Student: Which surface of the target does this minibinder cover? The target is a DUF6714 family protein from an unclassified Pseudomonas.

Target sequence: MNWLEESKSLFATPRPDHFTNYQHCEECFEQDQTLLNSTIDDIGMEELGNPGWDPMCFVEPEGLIYYFPALVRLCLESSEEWSYIGQFLFHISYDGPQNRHVLTFSEAQRDFVVRFLDYLLETRAELISLYGEDDQLFAAIRIWSGQA

Starting binder: SRRFLEVVRTFNSPDIQVEVLKYYIDVLIVDTEEERKGMSEEDYEEIMELVEELEEIYDEMVEANNDGDDELIDELIEEADEIFEEADEIRNR

Structure prediction before any mutation:
Amino acid sequence: MNWLEESKSLFATPRPDHFTNYQHCEECFEQDQTLLNSTIDDIGMEELGNPGWDPMCFVEPEGLIYYFPALVRLCLESSEEWSYIGQFLFHISYDGPQNRHVLTFSEAQRDFVVRFLDYLLETRAELISLYGEDDQLFAAIRIWSGQA
Amino acid sequence: SRRFLEVVRTFNSPDIQVEVLKYYIDVLIVDTEEERKGMSEEDYEEIMELVEELEEIYDEMVEANNDGDDELIDELIEEADEIFEEADEIRNR
């Protein structure tokens, strides 16, 4: 299975004109500029890797769909040296079943998320345990499987 | 696909180990229902009896975790692993 290629197919959408509610405040504007100045293939930990300043925390649901393949790529590239998996899990699990992305993704996109979370459990369990992110993984699995 | 025992032993927290057991029980149920057309009624019934046993172990493991009884948790994990292996044998015959 090529997870990145499948994610690019399932999450293909037109690029939004803006990614955040950019007129709301300075922070929203700056995060919007970061995303406007990036591409799916080039965005990386320089832009996303600070949990306190991750543009994906500011993004509207359409923007997260657009960049979702980049998040998949960063999860797959995660290692003991650096990992995006915890930030990824946060974005798809905050607010529990009322998570904006759970409510917005298509059926096929939700199926992809469930399958990808299963893959992360099977292949990155040790890394997730090392970062103390195991609670977040199982919360995400419950939320996206429809098991409140 | 990794065995239940390998995954559950990756995590040190009993709270998480309870979650792993729940996850694998749910996977077994879903996989068995998807395979039902190619399965004899006898094999399906045997697997569902094993699922009932696993659900009882799950309840015991939740109680053991509430009591902080790590020795019992380890025993329940080994018992669950044997039942998952038995279910796998039925699914592959």

Tutor: It covers a mostly helical patch where the target's nonpolar Leu121, Ala125 and Phe138 lie among the charged Asp118, Glu122, Glu126, Asp134, Asp135 and Arg142. The binder meets it with its first two helices and neighbouring loops. All the structures and binding changes here are computed predictions, not experimental observations.

Student: What happens with phenylalanine in place of the binder's Val20 and histidine in place of Tyr23?

Tutor: That mutant comes out behind in the prediction. Both positions are in the second helix. Val20 rests against the target's Phe138, and the larger phenylalanine also reaches Leu121. His23 keeps the tyrosine's hydrogen bond to the target's Asp118 and adds contact with Ile141. However, the binder's Val7 loses the target's Leu121, and Phe11 loses Ser129. Crowding is possible, but this pair alone cannot show which mutation is responsible.

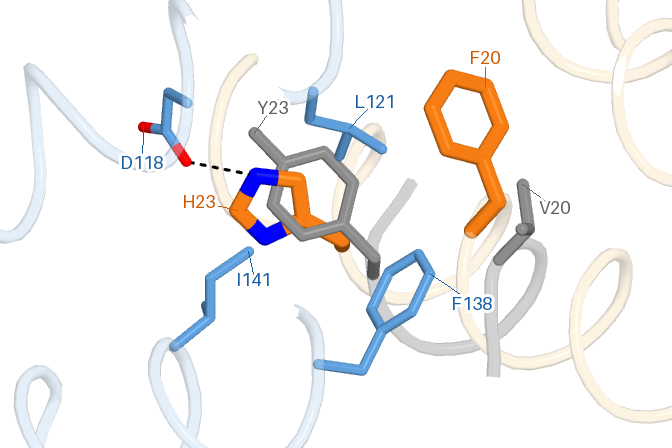
Phenylalanine in place of Val20 and histidine in place of Tyr23, with old side chains gray, new ones orange, and the target's Asp118, Leu121, Phe138 and Ile141 blue. In every panel, a dashed line is a polar contact in that particular model; the discussion ignores those that don't recur across predictions.

Student: And alanine in place of Val7, with methionine in place of Asp26?

Tutor: Computed binding goes down. In the first helix, alanine gives up the valine's packing against the target's Leu121, while position 26 only grazes the target's Gln147 with either side chain. The binder's Arg2 also loses its hold on the target's Glu122 and Glu126. New contacts from Arg3 and Tyr24 apparently do not compensate.

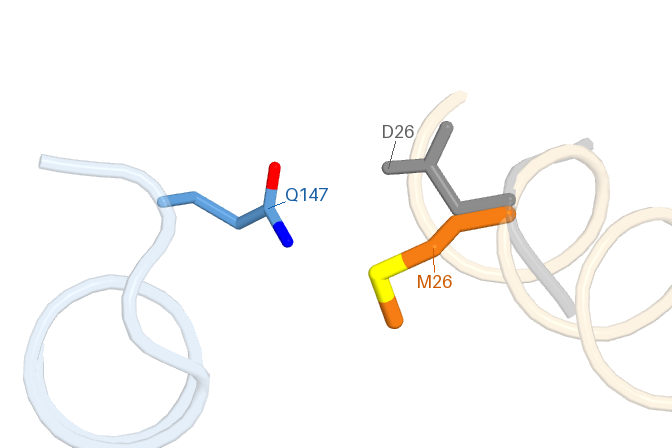
Methionine in place of Asp26, beside the target's Gln147.

Student: What about methionine in place of Ile16?

Tutor: Predicted affinity is far lower, and the binder cannot be placed reliably on the target. Ile16, in the second helix, fits against the target's Asp134, Asp135 and Phe138. A longer, more flexible side chain may fill that space poorly, though there is no dependable structure to confirm it.

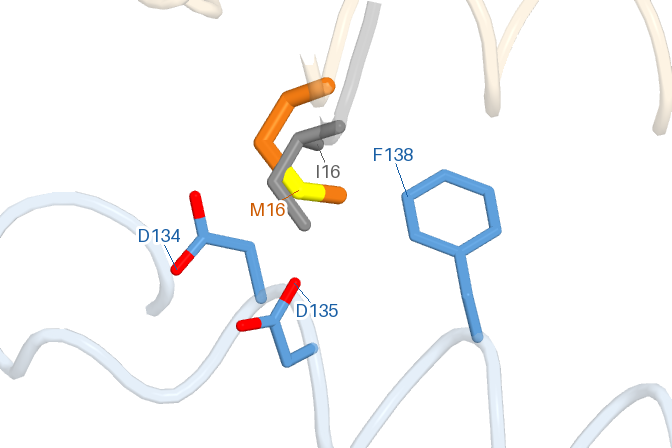
Methionine in place of Ile16, near the target's Asp134, Asp135 and Phe138.

Student: How does tyrosine in place of Phe11 fare, together with isoleucine in place of Val20?

Tutor: The pair is predicted to be very harmful, leaving the binding arrangement uncertain. Phe11 extends from a loop to the target's Leu121, Ala125, Ser129, Asp134 and Phe138. Either an added hydroxyl there or extra bulk at position 20 could disturb a close fit.

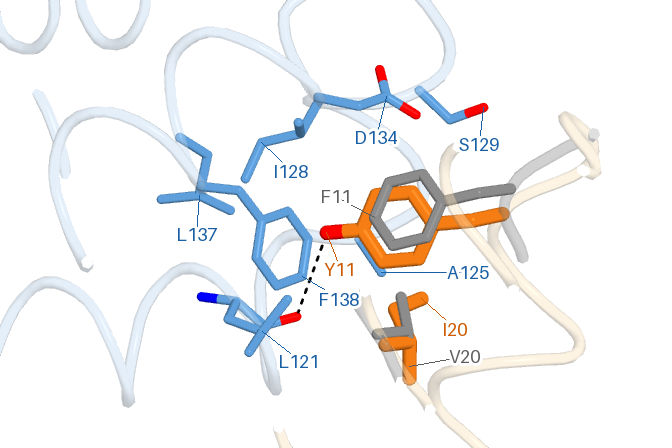
Tyrosine in place of Phe11 and isoleucine in place of Val20, with the target's Leu121, Ala125, Ser129, Asp134 and Phe138.

Student: And histidine in place of Tyr23 by itself?

Tutor: It comes out far ahead in the prediction and becomes the working design. Histidine preserves the hydrogen bond to the target's Asp118 and the packing on Asp118 and Leu121, and it gains Ile141, although the binder's Phe11 slips off Phe138. The smaller polar ring seems to fit better here. This also points to Phe20 as the liability in the earlier pair.

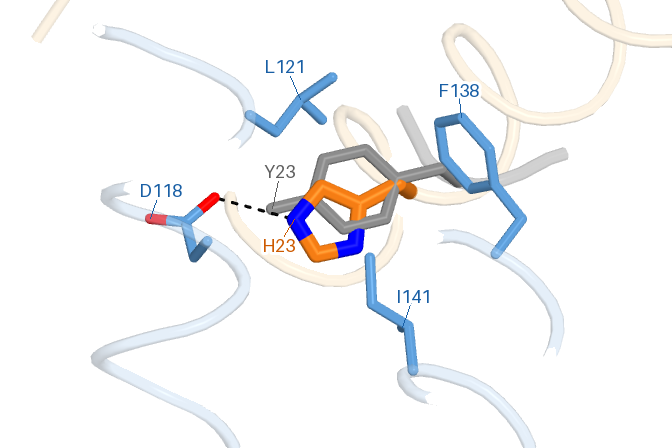
Histidine in place of Tyr23, among the target's Asp118, Leu121, Phe138 and Ile141.

Student: What does aspartate in place of Glu19 do?

Tutor: Computed binding goes up, so the working design now carries Asp19 as well as His23. Both acids, from the second helix, lie against the target's Phe138 and form a salt bridge with Arg142. The contacts don't explain the gain, though a shorter side chain may sacrifice less freedom to make the same bridge.

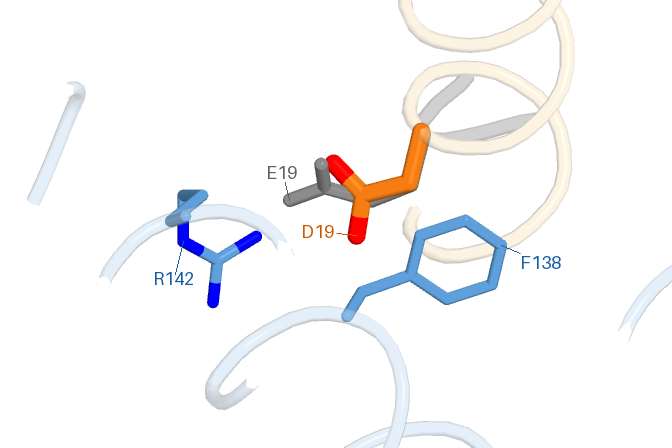
Aspartate in place of Glu19, beside the target's Phe138 and Arg142.

Student: What about alanine in place of Glu82?

Tutor: Predicted affinity is essentially unchanged. This position in the fourth helix has no lasting contact with the target either way, and the working design keeps its glutamate.

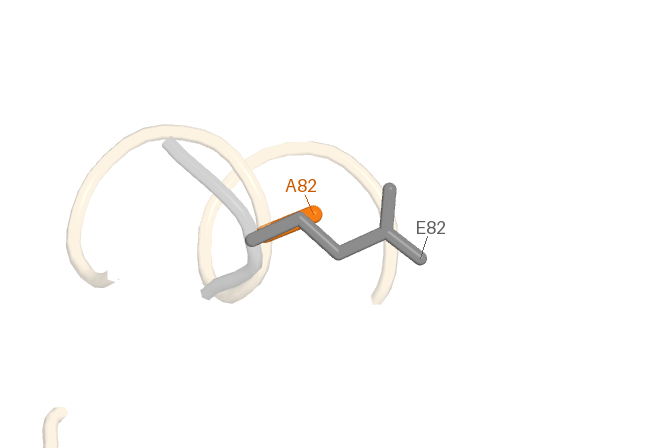
Alanine in place of Glu82, with no target residue near enough to show.

Student: And valine in place of Arg2, with glutamate in place of Asp19?

Tutor: This mutant falls far behind in the prediction. Arg2, in the opening loop, lies along the target's Glu122, hydrogen bonds to its backbone and pairs with Glu126. Valine does none of that, although the binder's Arg3 and Tyr24 pick up contacts with Glu122. Glu19 keeps its bridge to the target's Arg142 but undoes the previous gain, so both mutations may contribute.

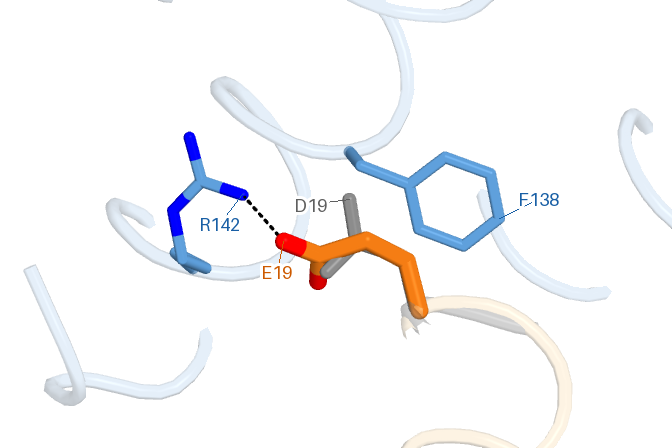
Glutamate in place of Asp19, beside the target's Phe138 and Arg142.

Student: How about isoleucine in place of Phe11?

Tutor: Computed binding drops sharply, and no trustworthy complex emerges. In the working design, the phenyl ring spans the target's Leu121, Ala125, Ser129 and Asp134. Isoleucine is also hydrophobic, but its shorter, branched shape probably cannot cover that area.

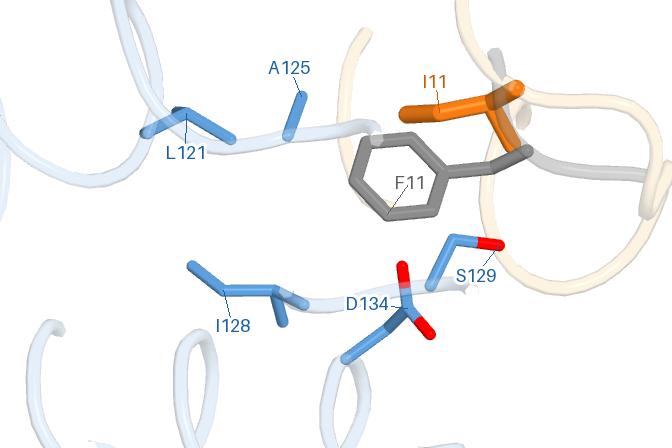
Isoleucine in place of Phe11, near the target's Leu121, Ala125, Ser129 and Asp134.

Student: And histidine in place of Phe11?

Tutor: Predicted affinity is again much lower, with the binder's position in doubt. Histidine is flat and aromatic, but smaller and more polar, which suggests that a ring alone is not enough against the target's Leu121 and Ala125.

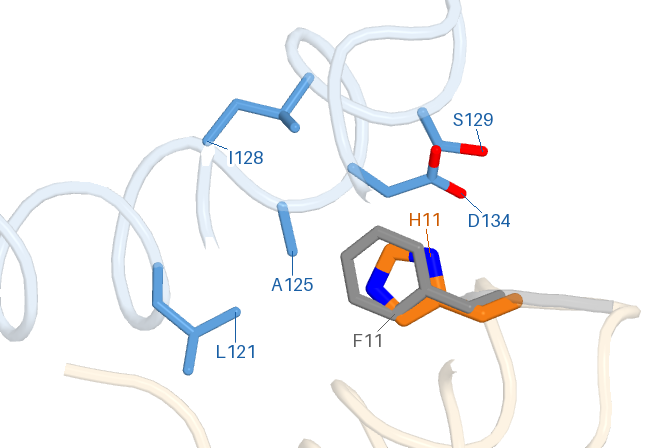
Histidine in place of Phe11, overlaid on the working design's pose near the target's Leu121, Ala125, Ser129 and Asp134.

Student: What does leucine in place of Arg2 give?

Tutor: On its own, that mutation is predicted to be very harmful. The contacts with the target's Glu122 and Glu126 disappear, and leucine finds no stable partner. An uncharged hydrocarbon presumably has little to offer this acidic edge.

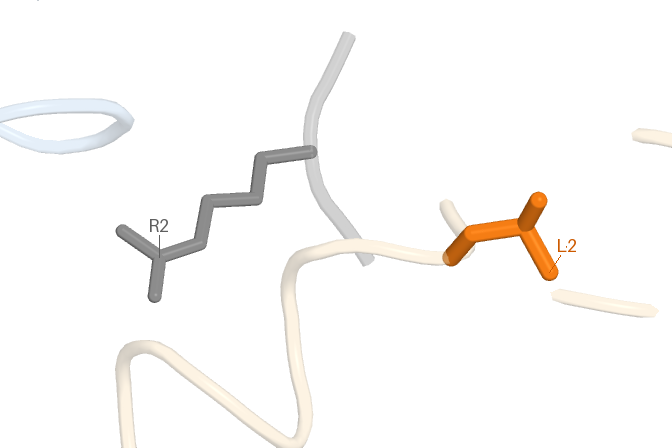
Leucine in place of Arg2, with the earlier binder overlaid on the new pose and no target residue near enough to show.

Student: What about tyrosine in place of Val20?

Tutor: Computed binding goes down steeply. Tyrosine touches the target's Leu121 as well as Phe138, and the binder's Phe11 and His23 gain Phe138 too. Yet Val7 loses the target's Leu121 and Phe11 loses Ser129, just as with phenylalanine at position 20. A large ring appears to displace its neighbours, so added contacts need not mean a better fit.

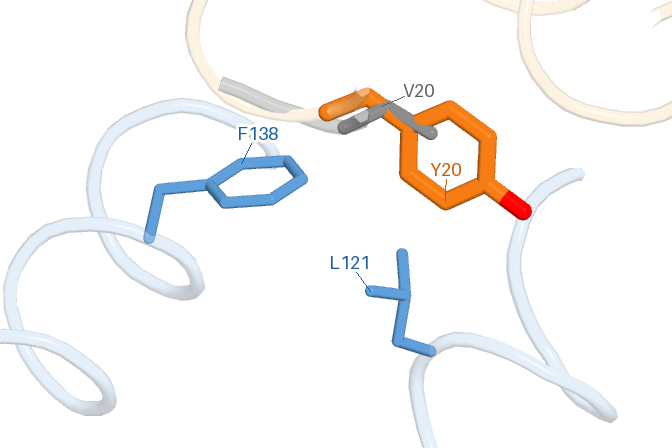
Tyrosine in place of Val20, against the target's Leu121 and Phe138.

Student: And glutamate in place of Arg2, with tyrosine in place of Phe11?

Tutor: The mutant comes out far behind in the prediction, without a credible binding arrangement. Glutamate could be repelled by the target's Glu122 and Glu126, and tyrosine brings a hydroxyl into the phenylalanine's site. Their separate effects are unresolved.

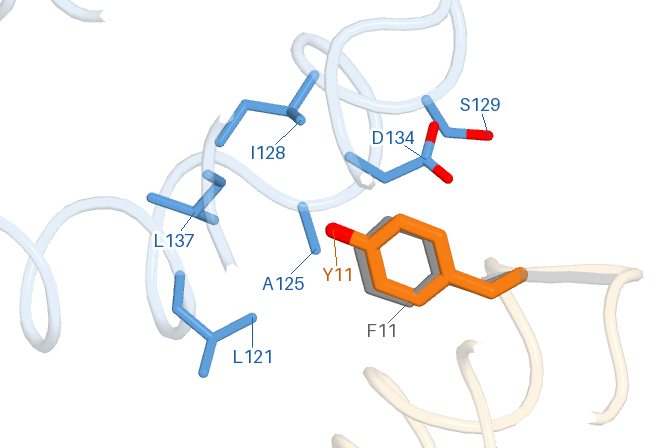
Tyrosine in place of Phe11, near the target's Leu121, Ala125, Ser129 and Asp134.

Student: How does serine in place of Val7 fare, with valine in place of Thr10?

Tutor: Predicted affinity is far lower. In the first helix, Val10 keeps the threonine's packing on the target's Ala125 and Glu126, but Ser7 only brushes Leu121. The binder's Arg2 loses its contacts, while Arg3 takes up the target's Glu122. This echoes the Ala7 mutant and hints that Val7 steadies this end of the binder, though neither mutant isolates it.

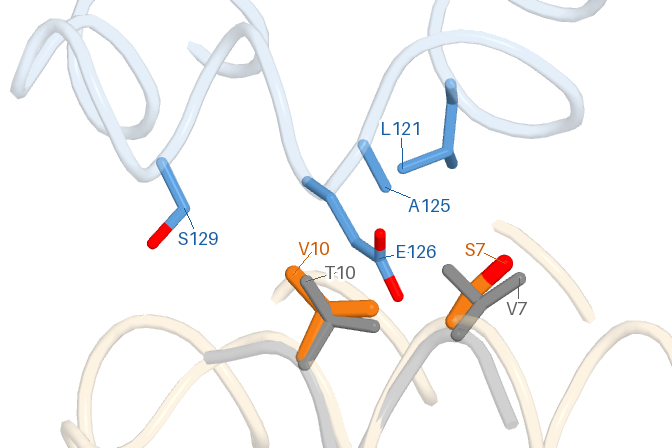
Serine in place of Val7 and valine in place of Thr10, with the target's Leu121, Ala125, Glu126 and Ser129.

Student: What about isoleucine in place of Asp19?

Tutor: It is predicted to be very harmful. Isoleucine still lies against the target's Phe138 but cannot form the salt bridge with Arg142, which is the likely cost. The binder's Ile16 also loses the target's Asp135, and His23 no longer packs against Asp118.

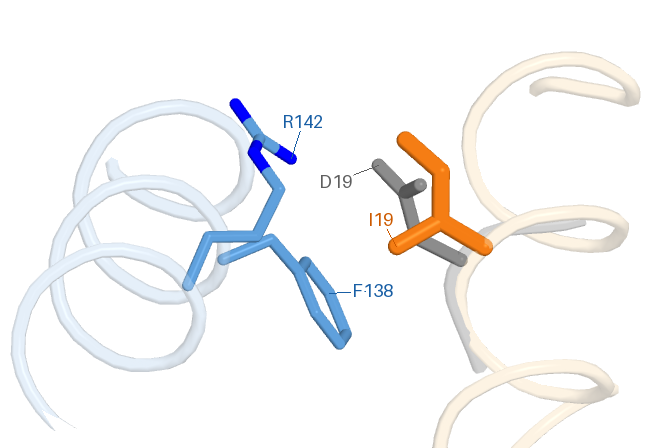
Isoleucine in place of Asp19, beside the target's Phe138 and Arg142.

Student: And lysine in place of Arg2?

Tutor: Computed binding goes down, though less than with leucine. Lysine keeps the positive charge, yet only skims the target's Glu122, losing the backbone hydrogen bond and the bridge to Glu126. Arginine's reach and broad hydrogen-bonding tip seem to matter beyond its charge.

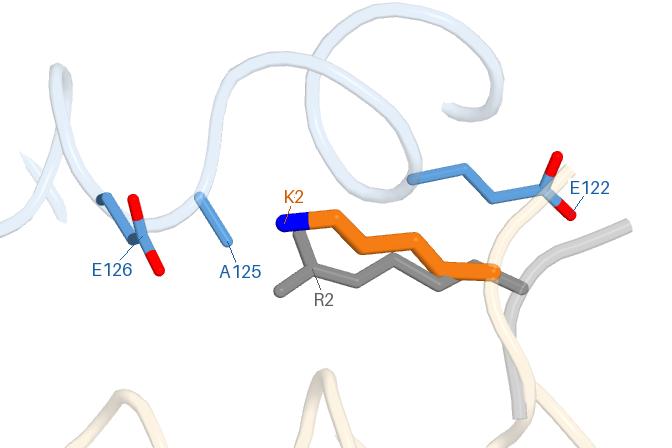
Lysine in place of Arg2, near the target's Glu122, Ala125 and Glu126.

Student: What happens with lysine in place of Asn12 and glutamine in place of Glu85?

Tutor: The pair comes out ahead in the prediction, and both mutations join the working design. Neither the loop position 12 nor position 85 in the fourth helix touches the target steadily, before or after. The binder's Arg2 trades its old contacts for salt bridges with the target's Asp118 and Glu122, and Arg3 gains a backbone hydrogen bond to Glu122. A less negative binder may suit this acidic surface, but the effect is indirect and neither mutation can be credited alone.

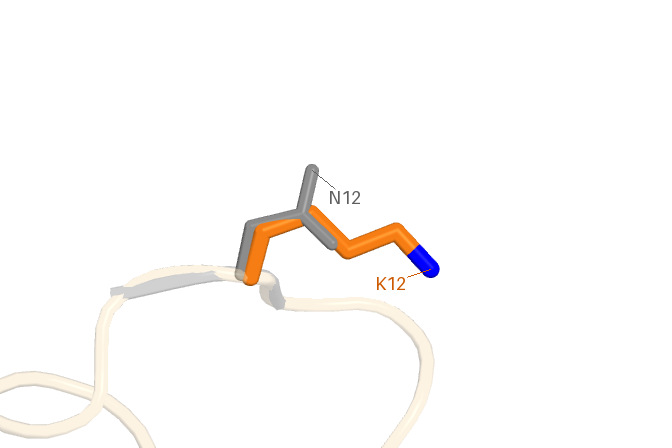
Lysine in place of Asn12, with no target residue near enough to show.

Student: And leucine in place of Phe11?

Tutor: Predicted affinity is much lower. Leucine keeps the target's Ala125 and Ser129 but loses Leu121 and Asp134, apparently covering too little of the site. The binder's Arg2 salt bridges and Arg3 backbone hydrogen bond also disappear.

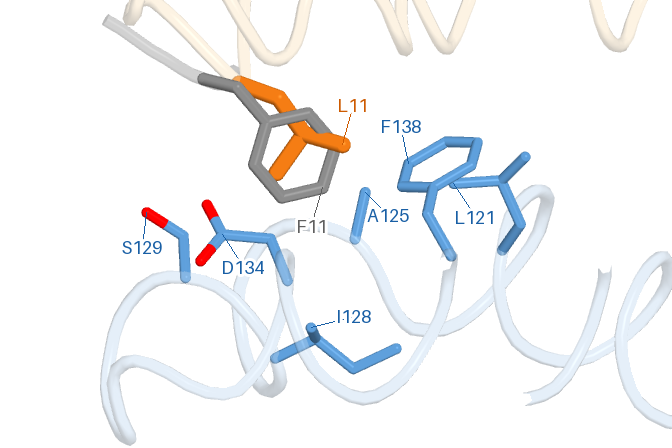
Leucine in place of Phe11, among the target's Leu121, Ala125, Ser129 and Asp134.

Student: Which design is best overall?

Tutor: The one with lysine in place of Asn12, aspartate in place of Glu19, histidine in place of Tyr23 and glutamine in place of Glu85. It comes out far ahead of the start in the prediction, with a confidently modelled interface.

Final binder: SRRFLEVVRTFKSPDIQVDVLKHYIDVLIVDTEEERKGMSEEDYEEIMELVEELEEIYDEMVEANNDGDDELIDELIEEADEIFQEADEIRNR

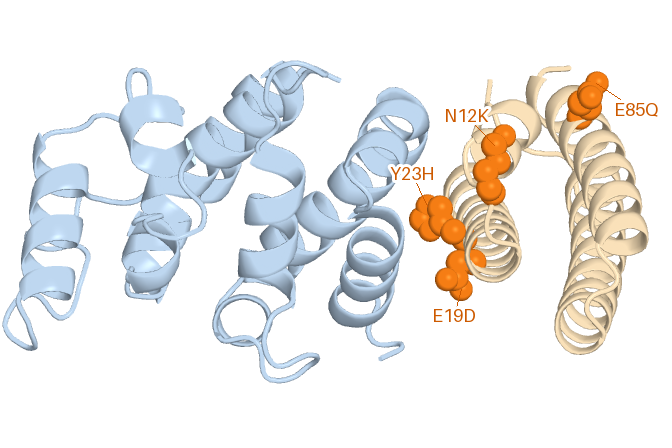
The whole final complex, with the target pale blue, the binder pale orange and the side chains that differ from the start as orange spheres.

Student: So what does this target want from a binder?

Tutor: The predictions favor a closely fitted nonpolar centre: the binder's Phe11 across the target's Leu121 and Ala125, with branched Ile16 and small Val20 against Phe138. Val7 probably helps by covering Leu121.

Around that centre, they favor matched polar partners: histidine at 23 for the target's Asp118, a short acid at 19 for Arg142, and arginine at 2 for the acidic edge around Glu122. In the final model, the binder's Arg3 also pairs with the target's Glu126, Tyr24 hydrogen bonds to Glu122, and Asp31 and Glu34 pair with Arg115, though no mutant tests those positions. Less negative charge away from the interface may help, but not at every site.

The predictions argue against smaller or more polar side chains at 11, methionine at 16, large rings at 20, losing the acid at 19, and replacing Arg2, even with lysine.